# Side-chain substitutions in a nanobody against a Xanthomonas diguanylate cyclase

The target is a diguanylate cyclase from Xanthomonas, a member of the enzyme family that makes the bacterial messenger cyclic di-GMP.

Target sequence, possibly a single domain of the protein: MMRQLEYRASHDVLTALPNRREAERVLQQWLDEAQAGGAPLALALADIDHFKRINDAHGHEVGDAVLRAVGEVLADQEHAHCFAARHGGEEFLLAVTGLEAAHARALFEQQRQRLGTIAIAADEATVQCTASMGMAMSNEAHSRRELLALADRRLYHAKRQGRDRLIDQ

Starting nanobody (VHH) sequence: EVQLQESGGGLVQAGGSLRLSCAASGRTPNIRRMGWFRQAPGKEREFVAEIYRKVVVTYYADSVKGRFTISRDNAKNTVYLQMNSLKPEDTAVYYCAAKERGVPGWGYWGQGTQVTVSS

Predicted complex (target, then binder):
């Protein structure tokens, strides 16, 4: 009972991923460690491309099924110190420590490609989606707010360049 | 514990097809995805394909994309690899693997099945 209440305070009910509050707590901890000379932190913000169109065309139940599938993909870890969270309605946060930029980029790109293979049955149609990502490294920012803002700016650019891509510069 | 048993390997001519099967048994409720890896003589084991158990998500190595198809039958706890347009470079021991929820890395492996593609 108490464990279930604590879980709900830190996790998103739909996706079972950590929620935004838990994400910001973990992100701050890992950034503090990186700034103290420890392992570098890589951060990505991801959005599901055209998610409103999915809801508009197929209803919110299908949209929720897409978000649940995203949760299943992102919860699966390829590296010991990986983290994923639902940061907003269709926005997700990914983080990893202990990897240099090129390796971290490769891990985030692999997850982005997996998201592009999601297939949800909706009556006589199959709903698919892609994701756009913006990535930033801890050595590019002095605060959690600045790091998130940089990743968010790169996410914005990924969307403007045609979506379905990761921008790390 | 989870046990994985591969079958369907064999000798086939280039351009031919084979279908591999991997039956999972034991305590499977925490298995999130299953997949196939292969190892040619003198090479490192490499990823081939994967499929998630609870959602329709698949992912393929570039070298097999478009030629191989991974699928599942959840009622039988079995994953399949349909291999079409086979090439001599596909010759390898093929391993089924399973990945547990929340655990980095592939924790369960089958014994492997030999696929040989002759020219």
């Amino acid at each position: 009972m108490m464990r279930q209440l604590e879980y709900r305070a830190s996790h998103d009910v739909l996706t079972a991923l950590p929620n935004r509050r838990e994400a910001e707590r973990v992100l701050q901890q890992w950034l503090d460690e990186a700034q103290a000379g420890g392992a570098p932190l890589a951060l990505a913000l991801a959005d599901i491309d055209h998610f409103k169109r999915i809801n508009d065309a197929h209803g919110h139940e299908v949209g929720d099924a897409v978000l649940r599938a995203v949760g299943e993909v992102l919860a699966d870890q390829e590296h010991a110190h990986c983290f994923a969270a639902r940061h907003g309605g269709e926005e997700f946060l990914l983080a990893v420590t202990g990897l240099e930029a090129a390796h971290a980029r490769a891990l985030f790109e692999q997850q982005r490609q997996r998201l592009g293979t999601i297939a949800i049955a909706a009556d006589e149609a199959t709903v698919q989606c892609t994701a756009s990502m913006g990535m930033a490294m801890s050595n590019e920012a002095h605060s959690r707010r600045e790091l998130l803002a940089l990743a968010d700016r790169r996410l914005y650019h990924a969307k403007r360049q045609g979506r379905d891509r990761l921008i790390d510069q | 514990e989870v046990q994985l048993q591969e079958s369907g390997g064999g000798l086939v001519q280039a351009g031919g097809s084979l279908r591999l099967s991997c039956a999972a048994s034991g305590r499977t409720p925490n298995i999130r995805r299953m997949g196939w890896f292969r190892q040619a003589p003198g090479k490192e084991r490499e990823f081939v394909a994967e499929i998630y158990r609870k959602v329709v998500v698949t992912y393929y190595a570039d070298s097999v994309k478009g030629r191989f198809t991974i699928s599942r039958d959840n009622a039988k706890n079995t994953v399949y690899l349909q291999m079409n347009s086979l090439k001599p470079e596909d010759t390898a021991v093929y391993y089924c693997a399973a990945k547990e929820r929340g655990v980095p890395g592939w924790g369960y492996w089958g014994q492997g099945t030999q696929v040989t593609v002759s020219s």

The site combines helix and loop residues from two stretches of the target, A69 to A80 and Q110 to A119. Numbering is sequential along each chain and follows no antibody scheme. Each step alters the reference, meaning the best design so far. All structures and binding outcomes are computed predictions, with no experimental measurements behind them.

## Step 1: R32E/E50N

In the starting binder, R32 in CDR1 forms a salt bridge with target E72, and E50 in CDR2 forms one with target R114. When evaluated, R32E/E50N greatly hurts predicted binding, and the starting design remains the reference. No reliable binding mode emerges. Losing both bridges and placing an acid near target E72 probably explains this, though the two substitutions cannot be judged separately.

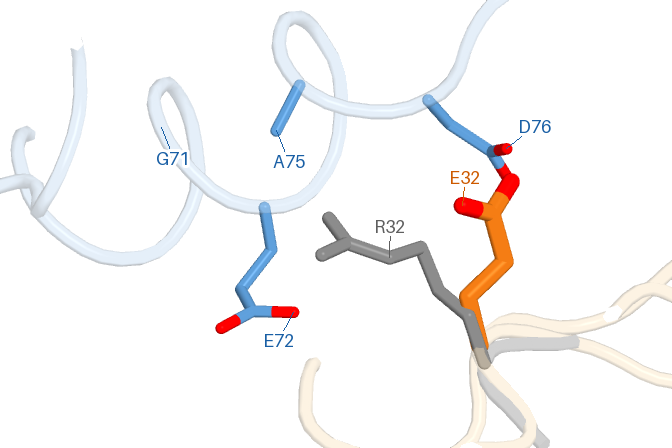
R32E is overlaid on the earlier pose near target E72, A75 and D76, with the old side chain gray, the new one orange and target residues blue. Dashes in these pictures mark polar contacts in a single prediction; only those that persist from model to model count as bonds in the text.

## Step 2: R32Q/V56Y

Binder R32 pairs with target E72, while V56 in CDR2 rests against target A119 and shares a backbone hydrogen bond with it. R32Q/V56Y is predicted to outperform the reference and replaces it.

Q32 hydrogen-bonds to the backbone of target E72, and Y56 keeps both contacts with target A119. Binder V57 now reaches target R114, while binder E50 lies near the similarly charged target E78. The larger tyrosine may cover the target loop better, but neither substitution is tested alone here.

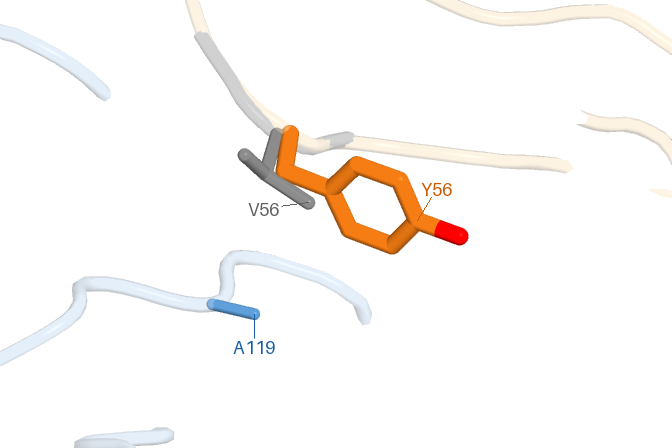
V56Y is shown beside target A119.

## Step 3: Q32L/Y56R

Binder Q32 bonds to the backbone of target E72, and Y56 lies against target A119. Owing to Q32L/Y56R, the modelled complex weakens sharply, and the pair is dropped. The binder cannot be placed with confidence. Leucine's inability to make a side-chain hydrogen bond may contribute, as may the loss of the aromatic ring.

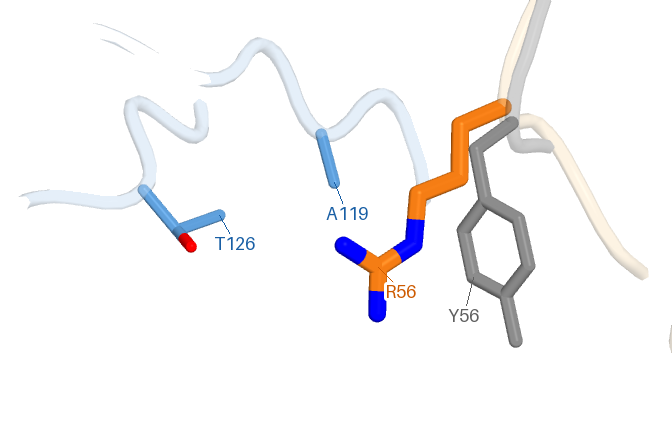
Y56R is shown with target A119 and T126.

## Step 4: R33K/Y59F

Binder R33 in CDR1 forms salt bridges with target D76 and E78, close to the positive target R114. Y59 in CDR2 contacts target Q110, Q113 and R114, hydrogen-bonding to Q113. In the R33K/Y59F variant, predicted recognition of the target improves, and both substitutions are carried forward.

K33 keeps both bridges and packs against target D76, still near R114. F59 retains only the packing against target Q113 and R114. Binder Y52 gains a hydrogen bond and packing with target D76, while binder Y56 and V57 lose packing against target A119 and R114, respectively. The smaller lysine may let Y52 settle closer, although either substitution could account for the gain.

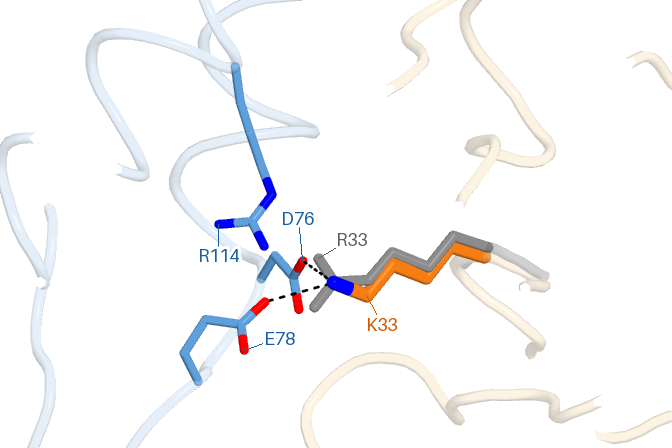
R33K is shown among target D76, E78 and R114.

## Step 5: Q32N

Binder Q32 now touches target D76 as well as bonding to the backbone of target E72. If we introduce Q32N, predicted binding holds roughly steady, and the reference keeps glutamine. The shorter asparagine only grazes these two residues, which suggests that glutamine's contacts contribute little.

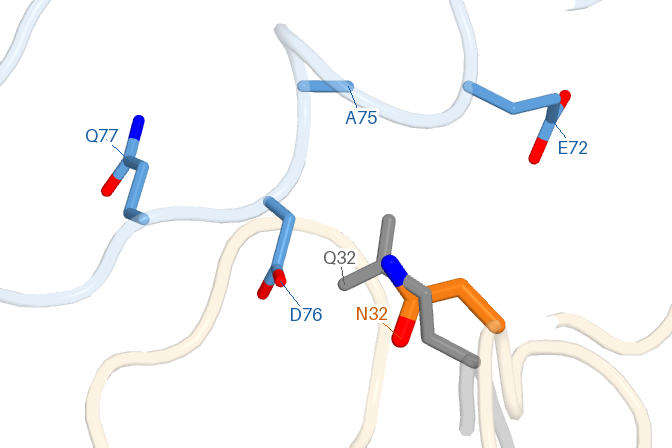
Q32N is shown near target E72, A75, D76 and Q77.

## Step 6: Q32E/V103I

Binder Q32 sits against target E72 and D76, whereas V103 in CDR3 makes only marginal contact with target Q77. On evaluation, Q32E/V103I severely hurts computed binding and is set aside. The model finds no convincing complex. Repulsion between E32 and the target acids is plausible and agrees with step 1, but a cost from isoleucine cannot be excluded.

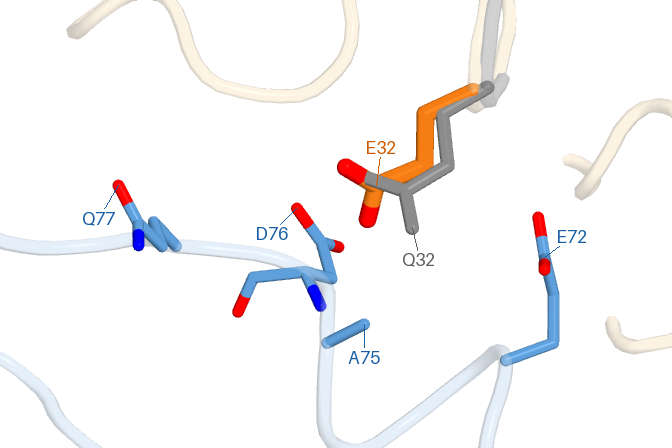
Q32E is overlaid on the earlier pose beside target E72, A75, D76 and Q77.

## Step 7: K33E/Y52N

Binder K33 pairs with target D76 and E78. Y52 in CDR2 lies against target V73, D76 and R114 and hydrogen-bonds to D76. K33E/Y52N is predicted to underperform the reference by a wide margin and is not kept. Its position on the target is uncertain. The charge reversal probably repels the target acids, while asparagine is too small to replace the ring.

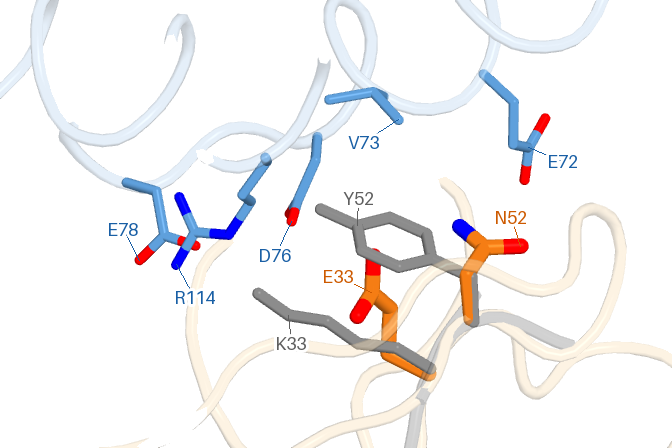
K33E/Y52N is overlaid on the earlier pose among target V73, D76, E78 and R114.

## Step 8: Q32R

Binder Q32 contacts target E72 and D76 without offering either an opposite charge. Owing to Q32R, which restores the starting residue, the modelled complex strengthens greatly, and this variant becomes the reference.

R32 keeps the hydrogen bond to the backbone of target E72, adds a salt bridge to its side chain, and lies along target A75 and D76. Binder V57 regains contact with target R114, while binder K33 loses its bridge to target E78. Arginine's reach and charge appear well suited to this acidic patch. By inference, the gain in step 2 probably comes from V56Y, although the surrounding sequence differs.

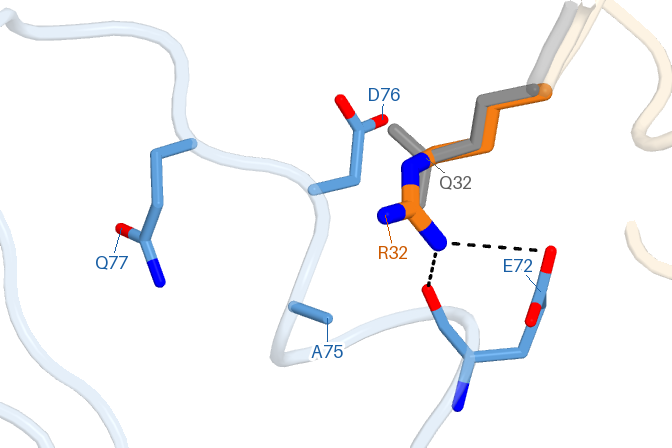
Q32R is shown with target E72, A75, D76 and Q77.

## Step 9: T58I/R101K

The backbone of binder T58 in CDR2 hydrogen-bonds to target T117, and R101 in CDR3 forms a salt bridge with target E72. In the T58I/R101K variant, predicted recognition is poorer, so the reference stands.

I58 preserves the backbone bond, but K101 finds no lasting partner. Binder K33 and K54 gain bridges to target E78 and E72, respectively, and binder V57 loses contact with target R114. The missing R101 bridge is a plausible cause, though I58 may contribute.

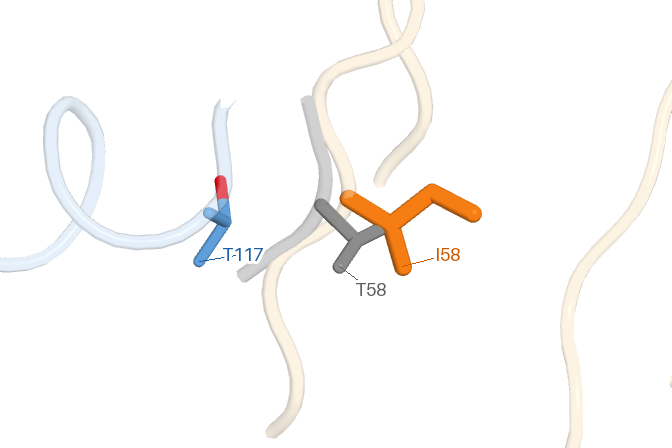
T58I is shown beside target T117.

## Step 10: Y52R

Binder Y52 nestles among target E72, V73, D76 and R114, hydrogen-bonding to D76. If we introduce Y52R, we see much looser predicted binding, and tyrosine stays. No dependable arrangement is found. Despite the nearby acids, arginine may fit poorly because it lacks the aromatic ring and brings positive charge toward target R114.

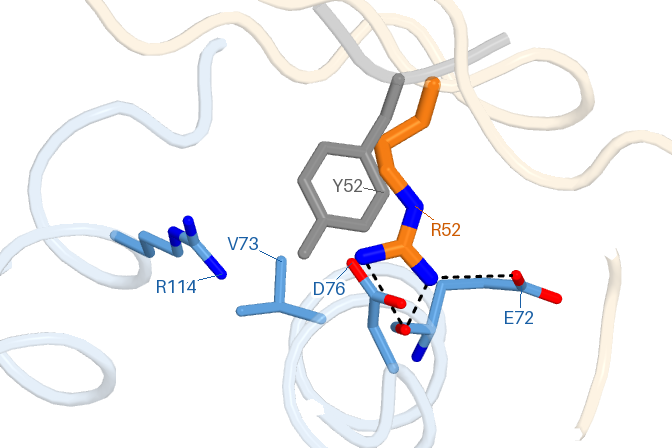
Y52R is shown among target E72, V73, D76 and R114.

## Step 11: Y52I/F59I

Binder Y52 spans both stretches of the site, and F59 covers target Q110, Q113 and R114. Evaluated together, Y52I/F59I greatly hurts predicted binding and is discarded. The complex is too uncertain for contacts to be assigned. Branched isoleucine probably cannot reproduce the packing of a flat ring at one or both positions, and it lacks tyrosine's hydroxyl.

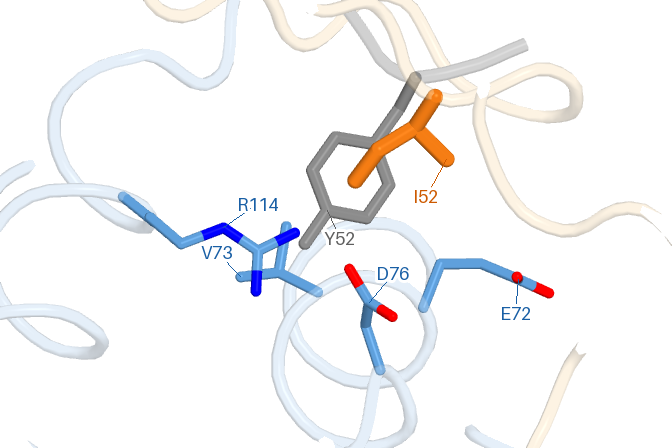
Y52I is shown with target E72, V73, D76 and R114.

## Step 12: K54S

Binder K54 in CDR2 leans on target E72 without forming a salt bridge. K54S roughly matches the reference in predicted binding, and lysine is retained. Serine scarcely reaches target E72, so this contact appears dispensable.

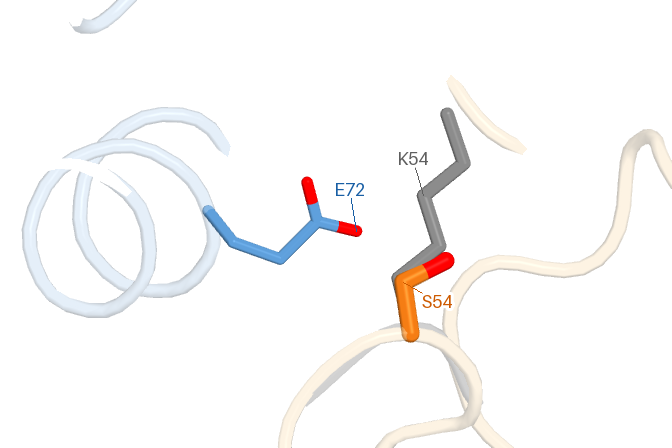
K54S is shown beside target E72.

## Step 13: R32K/V57L

Binder R32 engages target E72, A75 and D76, while V57 in CDR2 fits against target V73, R114 and I118. Owing to R32K/V57L, the predicted complex weakens markedly, leaving the reference unchanged. Although both substitutions are conservative, no trustworthy placement results. Lysine may miss arginine's hydrogen-bonding geometry, leucine may crowd a space suited to valine, or both.

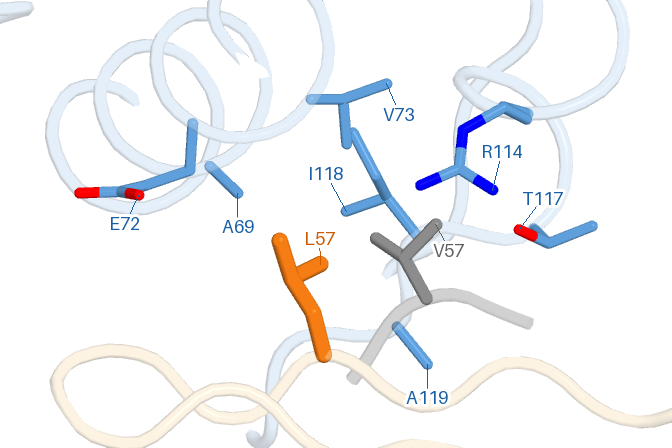
V57L is shown with surrounding target residues, including V73, R114 and I118.

## Step 14: R32L/K33N

Binder R32 and K33 form salt bridges with target E72 and D76, respectively. In the R32L/K33N variant, predicted recognition is far poorer, and neither substitution is kept. No clear binding mode remains, probably because two positive charges facing the acidic patch disappear together.

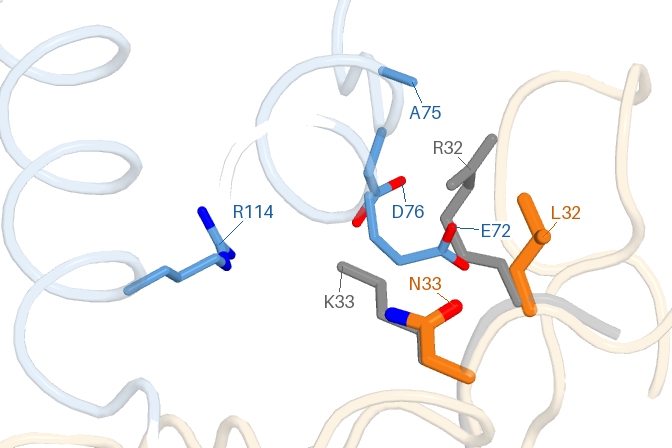
R32L/K33N is overlaid on the earlier pose near target E72, A75, D76 and R114.

## Step 15: R32L/Y56D

Binder R32 contacts target E72, A75 and D76, and Y56 has both packing and a backbone hydrogen bond with target A119. If we introduce R32L/Y56D, computed binding becomes far looser, and the reference stands.

L32 retains only packing against target D76, and D56 hardly meets target A119. Binder Y52 and V57 lose their packing against target R114, as does binder K54 against target E72. Weakening these two positions seems to loosen neighbouring contacts, though their separate shares are unknown.

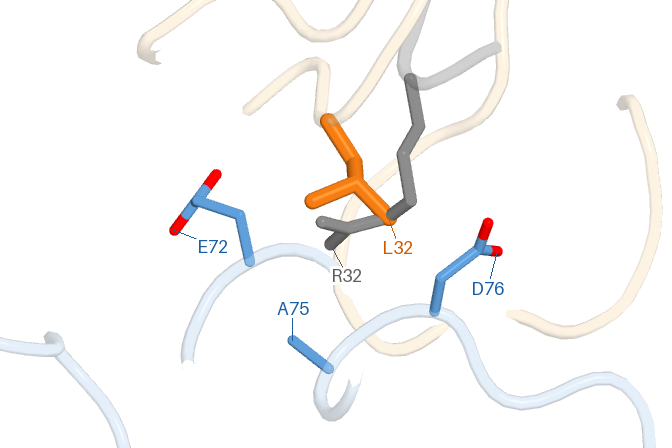
R32L is shown near target E72, A75 and D76.

## The resulting design: R33K/V56Y/Y59F

The best design is the one reached in step 8. It has a confidently modelled interface and is predicted to bind far better than the starting nanobody.

Final sequence: EVQLQESGGGLVQAGGSLRLSCAASGRTPNIRKMGWFRQAPGKEREFVAEIYRKVYVTFYADSVKGRFTISRDNAKNTVYLQMNSLKPEDTAVYYCAAKERGVPGWGYWGQGTQVTVSS

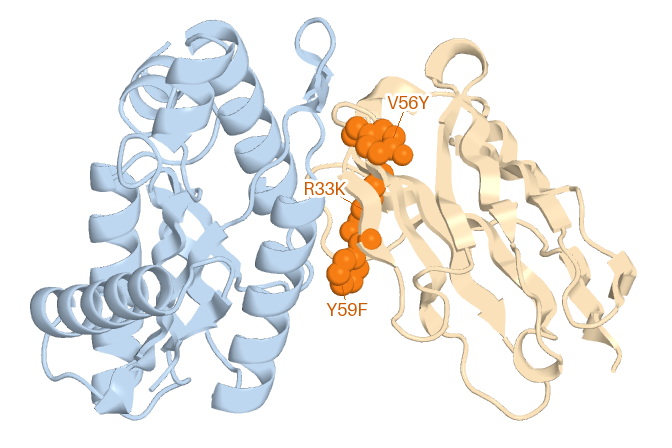
The whole complex is shown with the target pale blue, the binder pale orange and the side chains changed by R33K/V56Y/Y59F as orange spheres.

## What the target asks of a binder

The predictions favor positive side chains facing target E72 and D76, supplied by binder R32, K33, K99 and R101. The clearest case is position 32, where arginine far surpasses glutamine. They also favor tyrosine at binder position 52, where it packs between the two stretches of the site and hydrogen-bonds to target D76.

Along the second stretch, the favored binder has aromatic residues at 56 and 59, a compact valine at 57, and E50 opposite target R114, although the evidence for each comes from paired substitutions. Backbone hydrogen bonds from binder positions 56 and 58 to target A119 and T117 complete this side. Binder V55 and P104 add packing but, like K99, are untested, while position 54 tolerates serine.

The predictions argue against arginine at binder position 52. With less certainty about individual causes, they also disfavor acids at 32 or 33, leucine at 32, and loss of the rings at 52, 56 or 59. Even conservative exchanges call for caution, since both variants with lysine in place of arginine at 32 or 101 are predicted to bind less well.